# Mutating a minibinder against a GGDEF domain protein

The target is a GGDEF domain-containing protein from Streptomycetaceae.

Target sequence: MDLPLIATALPALGWAIHGGVLARRLAEARRDPLTGLHTRAGWTTRAERILSTSPAALVLLVDLDDFKAINDTHGHAAGDAVLVATADRLSAWCGRTGIPARLGGDEFTAITRHTLDTDALRVALNQPVDHAGTRIPVGASVGVCHRTDLPLPSLTDALSAADAAMYRAKGHGRRNTHHR

Starting binder: LPPALFVVLNVARAAREVRRVLRERRADGRDGEDARRRDARDAAKYLRRQVSLSLWKVEIRLRRR

Modelled complex:
């Protein structure tokens, strides 16, 4: 590469890197417009720091059971109300020790700095939602990964383990119920 | 590990897990049409999320800390 091309390319590369850093910072500041929770980008940076510094951290995945059916039966305004209620319940459970996020659709995540009562979360998330004079039944599935079960503080490994735990548990509960 | 190979291997592992879980549910007598539909939805959601998490891990590694 000749000298004039290098002299032009270096400033252009510096501007591109600066623009990439700014775009990343803007994405990390975004909140979900419906729920006010962090999006994946903003949550990821914060959650990685918590996971690496908090040996008793919990990482959770949440999804809503049959959320499409709620939208189909009650309309999208009701589905939005269910998402808002879910976000509020998850935020209240996290308190000051955790950070919740909406990953998209009916999927949520949270990280806490120390162990909290996950059975209390399951109870709270499975409460009905009142919307427009109708009491809408809500089902939520929660998968949990304890930091102590991870060999390294990898956030995506924590989420993968939480997802697997959730998937295995669904079969056990339904199996017991369906026998009847 | 190359990023593409990591994703393929992780998805293959997740697919094996799905087959194992479905075999266990069938062995327990859960094989009616409604149960199969719910099992298929659960498996699809799990696999989709495992793919998404694999891509997310690649994205984090490409950002370099």
């Amino acid at each position: 590469m000749d000298l004039p091309l290098i002299a032009t390319a270096l400033p252009a590369l510096g501007w591109a890197i600066h623009g990439g850093v700014l775009a990343r910072r803007l994405a990390e500041a975004r909140r979900d417009p419906l729920t006010g929770l962090h999006t994946r980008a903003g949550w990821t940076t914060r959650a990685e720091r918590i996971l690496s510094t908090s040996p008793a951290a919990l990482v959770l995945l949440v999804d809503l059971d049959d959320f499409k059916a709620i939208n189909d039966t009650h309309g999208h305004a009701a589905g939005d109300a269910v998402l808002v209620a879910t976000a509020d319940r998850l935020s209240a459970w996290c308190g000051r020790t955790g950070i919740p996020a909406r990953l998209g659709g009916d999927e949520f995540t949270a990280i806490t700095r120390h162990t909290l009562d996950t059975d209390a979360l399951r109870v709270a998330l499975n409460q009905p939602v009142d919307h427009a004079g109708t009491r809408i039944p809500v089902g939520a599935s929660v998968g949990v990964c304890h930091r102590t079960d991870l060999p390294l503080p990898s956030l995506t490994d924590a989420l993968s383990a939480a997802d697997a735990a959730m998937y295995r548990a669904k079969g056990h509960g339904r199996r017991n119920t369906h026998h009847r | 590990l190359p990023p593409a190979l990591f994703v393929v291997l992780n998805v293959a592992r997740a697919a094996r897990e799905v087959r194992r879980v479905l075999r266990e549910r069938r062995a327990d007598g859960r094989d009616g049409e409604d149960a199969r539909r719910r099992d298929a939805r659960d498996a699809a959601k799990y696999l989709r999320r495992q793919v998404s998490l694999s891509l997310w891990k690649v994205e984090i590694r490409l950002r370099r800390r």

All structures and outcomes here are computed predictions rather than measurements, and real binding may differ.

## 1. What does D28I do in the binder's first helix?

Prediction: The modelled interface is about as good as before, and the starting design remains the parent, the best design so far.

Neither the acidic Asp28 nor the hydrophobic isoleucine holds a lasting contact with the target in this comparison, which may be why such different side chains fare alike.

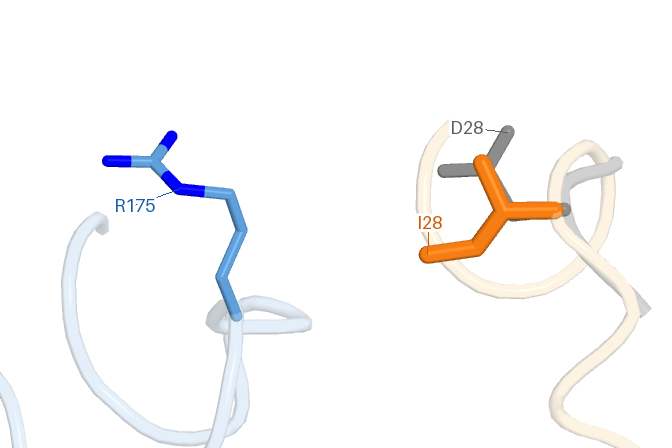
D28I with target Arg175, showing the old side chain in gray, the new one in orange and the target residue in blue. Throughout, dashed lines are the polar contacts of just the one model drawn; the description keeps to bonds found in a majority of the models.

## 2. How does R48N affect the second helix?

Prediction: Predicted affinity is essentially unchanged, so the parent stays.

Binder Arg48 forms a salt bridge, a pairing of opposite charges, with target Glu107. The shorter, neutral asparagine makes no consistent contact. Binder Arg49 also pairs with Glu107, so the lost bridge may be redundant.

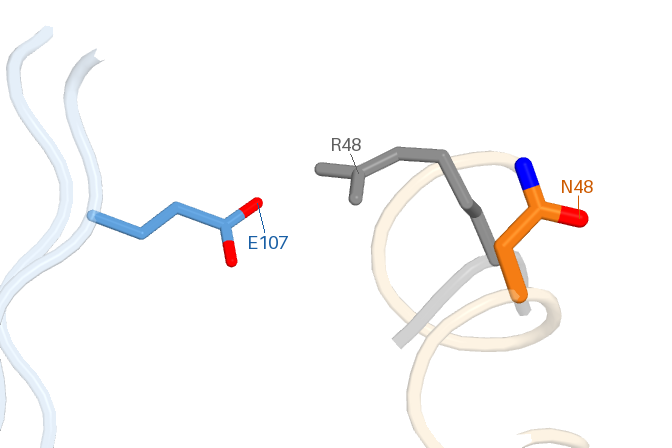
R48N with target Glu107.

## 3. What happens with K57L, further along that helix?

Prediction: The modelled interface deteriorates, and the mutation is dropped.

Binder Lys57 rests against target Thr156 and forms a salt bridge with target Asp157. Leucine keeps the threonine contact but has no charge to offer the aspartate, a plausible reason for the decline. New bridges from binder Arg63 and Arg64 to target Glu28 and Glu48, respectively, apparently do not compensate.

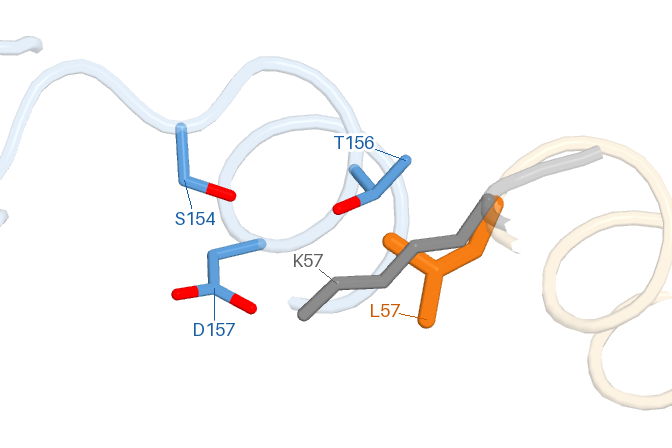
K57L with target Ser154, Thr156 and Asp157.

## 4. What follows from V21P in the first helix?

Prediction: Predicted affinity is much lower, and the parent is retained.

Binder Val21 lies against target Tyr167, a contact that proline loses. The binder also shifts on the target, with its Arg25 leaving target Gly171 and its Tyr46 leaving target Ala164, although the two new bridges of the previous variant appear again. Proline cannot donate a helical backbone hydrogen bond, so it probably disturbs the helix as well as removing a hydrophobic contact.

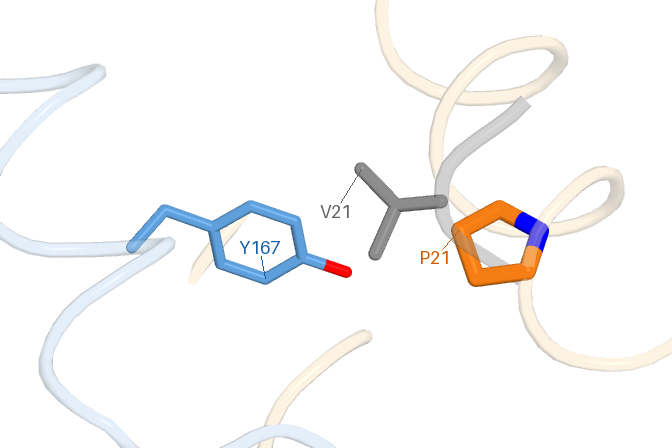
V21P with target Tyr167.

## 5. How does the second helix respond to D42N?

Prediction: The modelled interface holds level, and the variant is set aside.

Asparagine is similar in size to binder Asp42 and preserves its contacts with target Tyr167 and Lys170. Being neutral, it gives up the salt bridge to target Arg174. That bridge may contribute little, or a new one between binder Arg64 and target Glu48 may offset its loss.

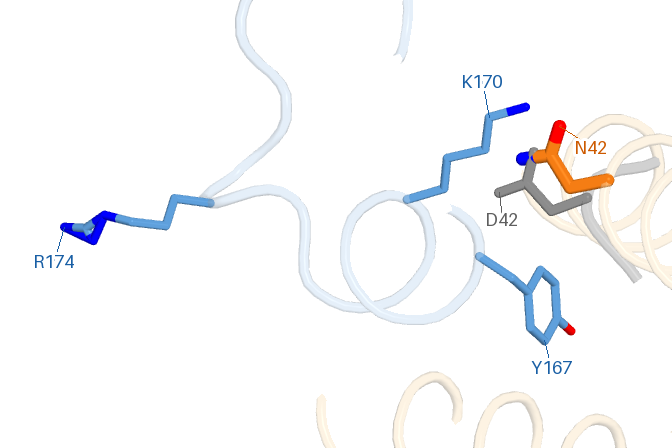
D42N with target Tyr167, Lys170 and Arg174.

## 6. What does D31T do in the loop between the helices?

Prediction: The modelled interface improves, and this variant becomes the parent.

Neither binder Asp31 nor the threonine consistently touches the target, so direct contacts do not explain the gain. Removing a negative charge could alter the loop's preferred shape, but that is conjecture.

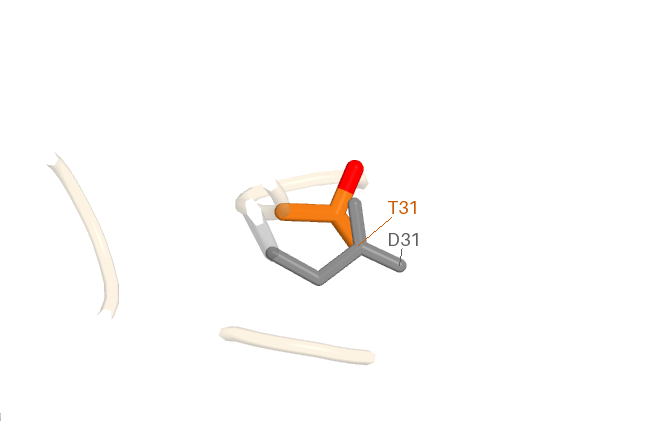
D31T, with no target residue close enough to be drawn.

## 7. What comes of K45V in the second helix?

Prediction: There is no clear change in predicted affinity, and the D31T parent stays.

Binder Lys45 bridges to target Asp63 and Asp106, but it also sits near the positive target Lys170. The small, uncharged valine only grazes Asp63. Attraction and repulsion disappear together and may roughly cancel.

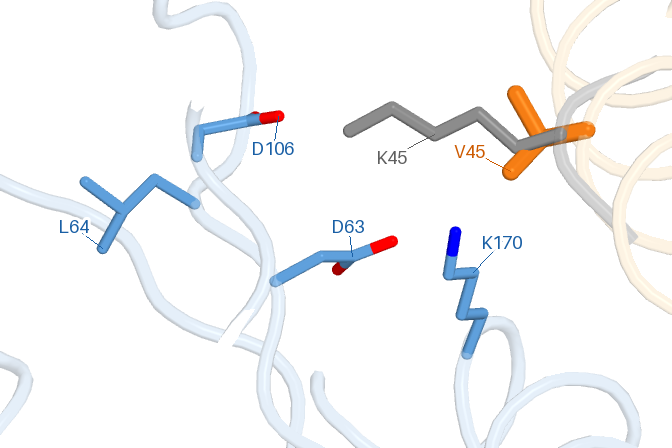
K45V with target Asp63, Leu64, Asp106 and Lys170.

## 8. How does D28N fare in the first helix?

Prediction: The modelled interface is neither better nor worse, so the mutation is left behind.

In the current parent, binder Asp28 leans against target Arg175 and forms a salt bridge with it. Neutral asparagine maintains neither interaction, which suggests that the binder depends little on this pairing.

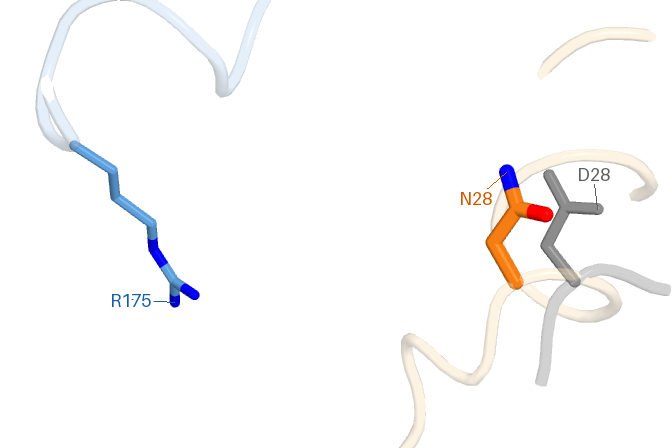
D28N with target Arg175.

## 9. What is the effect of L53I in the second helix?

Prediction: Predicted affinity is higher, and L53I joins D31T in the parent.

Binder Leu53 sits against target Leu159 and Ser160. Isoleucine, equally large but branched closer to the backbone, keeps both contacts and adds target Thr156.

Its binder neighbours gain too. Gln50 settles against target Ser160, Ile60 reaches target Glu48, and Trp56 recovers a hydrogen bond to target Thr44 seen in the starting design. The new shape seems to seat this stretch of helix more snugly.

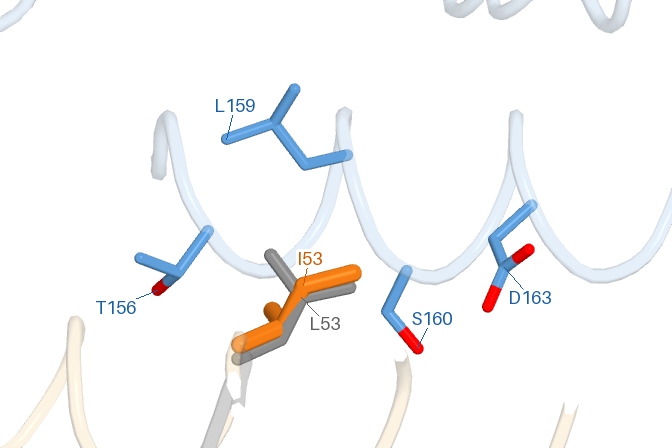
L53I with target Thr156, Leu159, Ser160 and Asp163.

## 10. What does the charge reversal R38E bring?

Prediction: Predicted affinity stays about level, and the parent keeps its arginine.

Binder Arg38, in the second helix, touches target Arg174 despite their like charges. Glutamate preserves the contact and turns it into a salt bridge, while binder Arg63 gains a bridge to target Glu28. These changes look favorable, so the contacts do not explain the flat result.

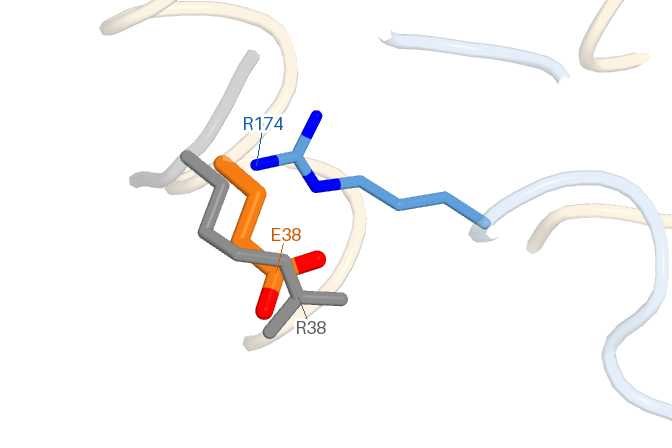
R38E with target Arg174.

## 11. How does D28N behave alongside L53I?

Prediction: The modelled interface is on a par with the parent's, and the mutation is not adopted.

Binder Asp28 again loses its salt bridge to target Arg175, which the asparagine merely brushes. Elsewhere, binder Arg63 approaches the similarly charged target Arg24. The result supports the idea that the Asp28 bridge is dispensable.

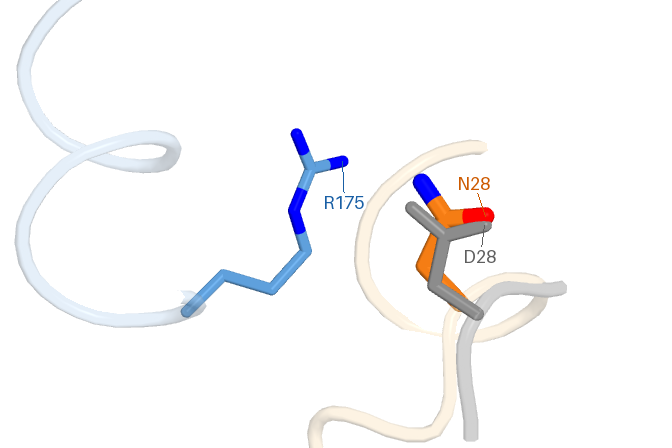
D28N with target Arg175.

## 12. What happens with I60L, late in the second helix?

Prediction: Predicted affinity hardly moves, and the parent stands.

Binder Ile60 contacts target Thr44 and Glu48, whereas leucine reaches only Thr44. Either hydrophobic shape appears adequate here, unlike at binder position 53, where the choice between the same two residues matters.

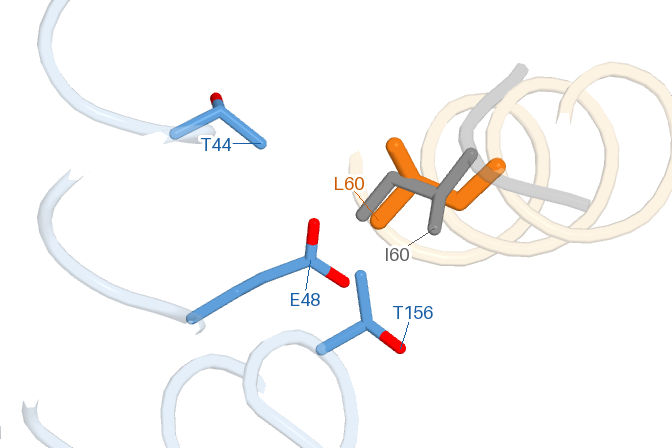
I60L with target Thr44, Glu48 and Thr156.

## 13. How does the first helix respond to E17L?

Prediction: The modelled interface comes out about even, so the mutation is not carried forward.

Binder Glu17 forms a salt bridge with target Arg168. Leucine instead nestles against target Ala164, Tyr167 and Arg168. The added nonpolar contact may be worth about as much as the charge pair it replaces.

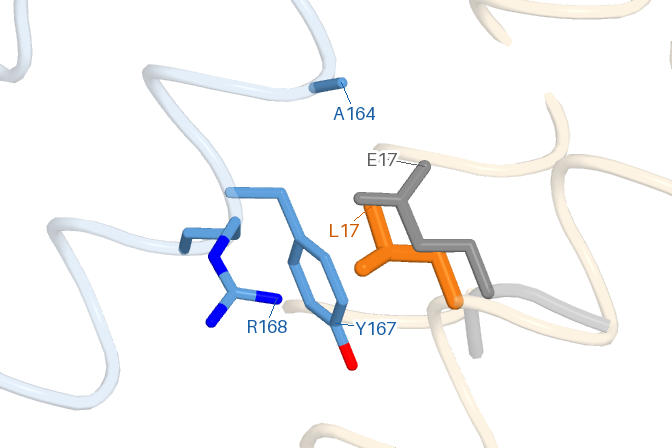
E17L with target Ala164, Tyr167 and Arg168.

## 14. What does lengthening a side chain with D42E do?

Prediction: Predicted affinity is much the same, and the parent is unchanged.

Binder Asp42 touches target Tyr167 and Lys170 and bridges to target Arg174. Glutamate has the same charge but retains only the Lys170 contact, and binder Arg38 no longer rests against Arg174. Together with D42N, this suggests that the bridge is optional.

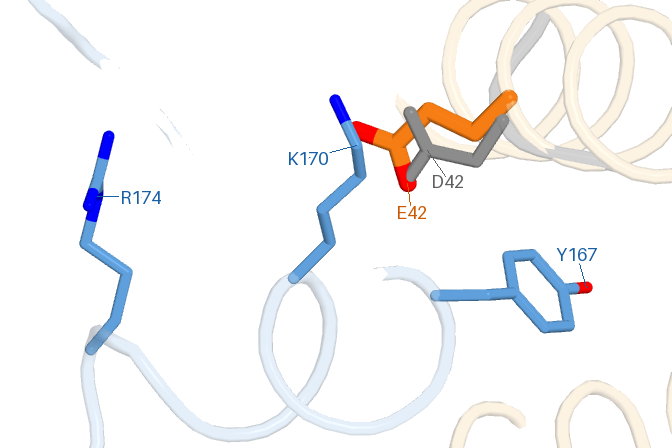
D42E with target Tyr167, Lys170 and Arg174.

## 15. What is the effect of R30T in the loop?

Prediction: The modelled interface shows no real gain or loss, and the parent remains.

The long side chain of binder Arg30 lies against target Arg175, which the shorter threonine scarcely reaches. This contact between two positive residues probably adds little.

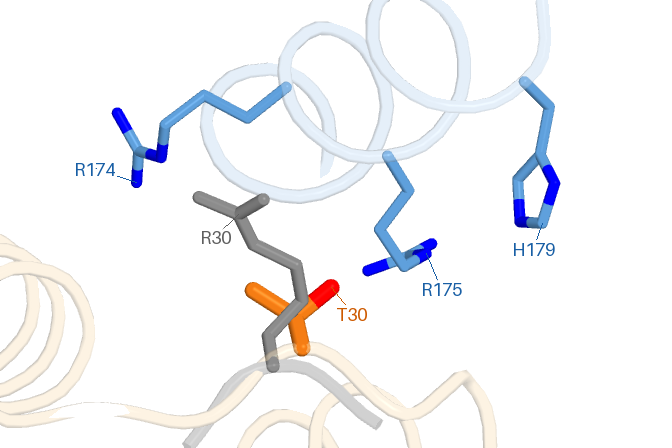
R30T with target Arg174, Arg175 and His179.

## What does this target want from a binder?

The best design carries D31T and L53I. Its interface is modelled with confidence, and its predicted affinity is much higher than the starting binder's.

Final binder: LPPALFVVLNVARAAREVRRVLRERRADGRTGEDARRRDARDAAKYLRRQVSISLWKVEIRLRRR

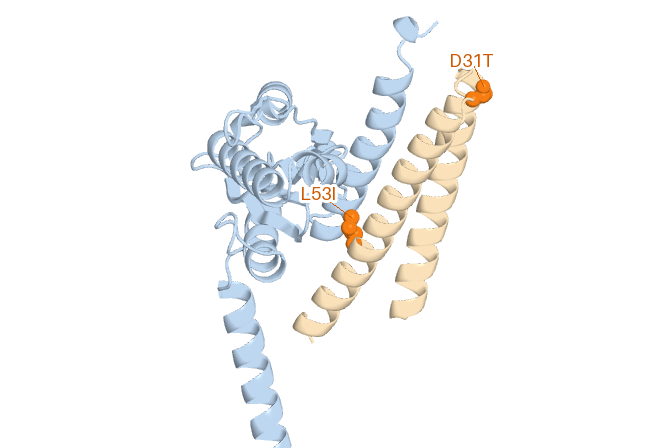
The final complex, with the target in pale blue, the binder in pale orange and the side chains changed by D31T and L53I as orange spheres.

The predictions favor a second helix that lays hydrophobic side chains against the target. Binder position 53 prefers isoleucine to leucine beside target Thr156, Leu159 and Ser160, while position 60 accepts either. Between them, the large aromatic Trp56 contacts target Arg40, Trp43, Thr44, Leu103, Thr156 and Leu159.

Earlier in that helix, the binder's positive Arg49 pairs with target Asp63, Glu107 and Asp163, and its polar Gln50 hydrogen bonds to target Ser160 and Asp163. Binder Tyr46, Val18 and Val21 offer nonpolar surface to target Tyr167. Trp56, Arg49, Gln50, Tyr46 and Val18 are never mutated, so their importance is inferred from contacts alone.

Away from the interface, the predictions favor threonine over aspartate at binder position 31. They argue strongly against proline at 21, and they prefer lysine to leucine at 57, although the final model lacks that lysine's bridge to target Asp157. Individual salt bridges at binder positions 17, 28, 42, 45 and 48 appear replaceable, and adding one at 38 brings no clear predicted gain, so avoid judging a design by its charge pairs alone.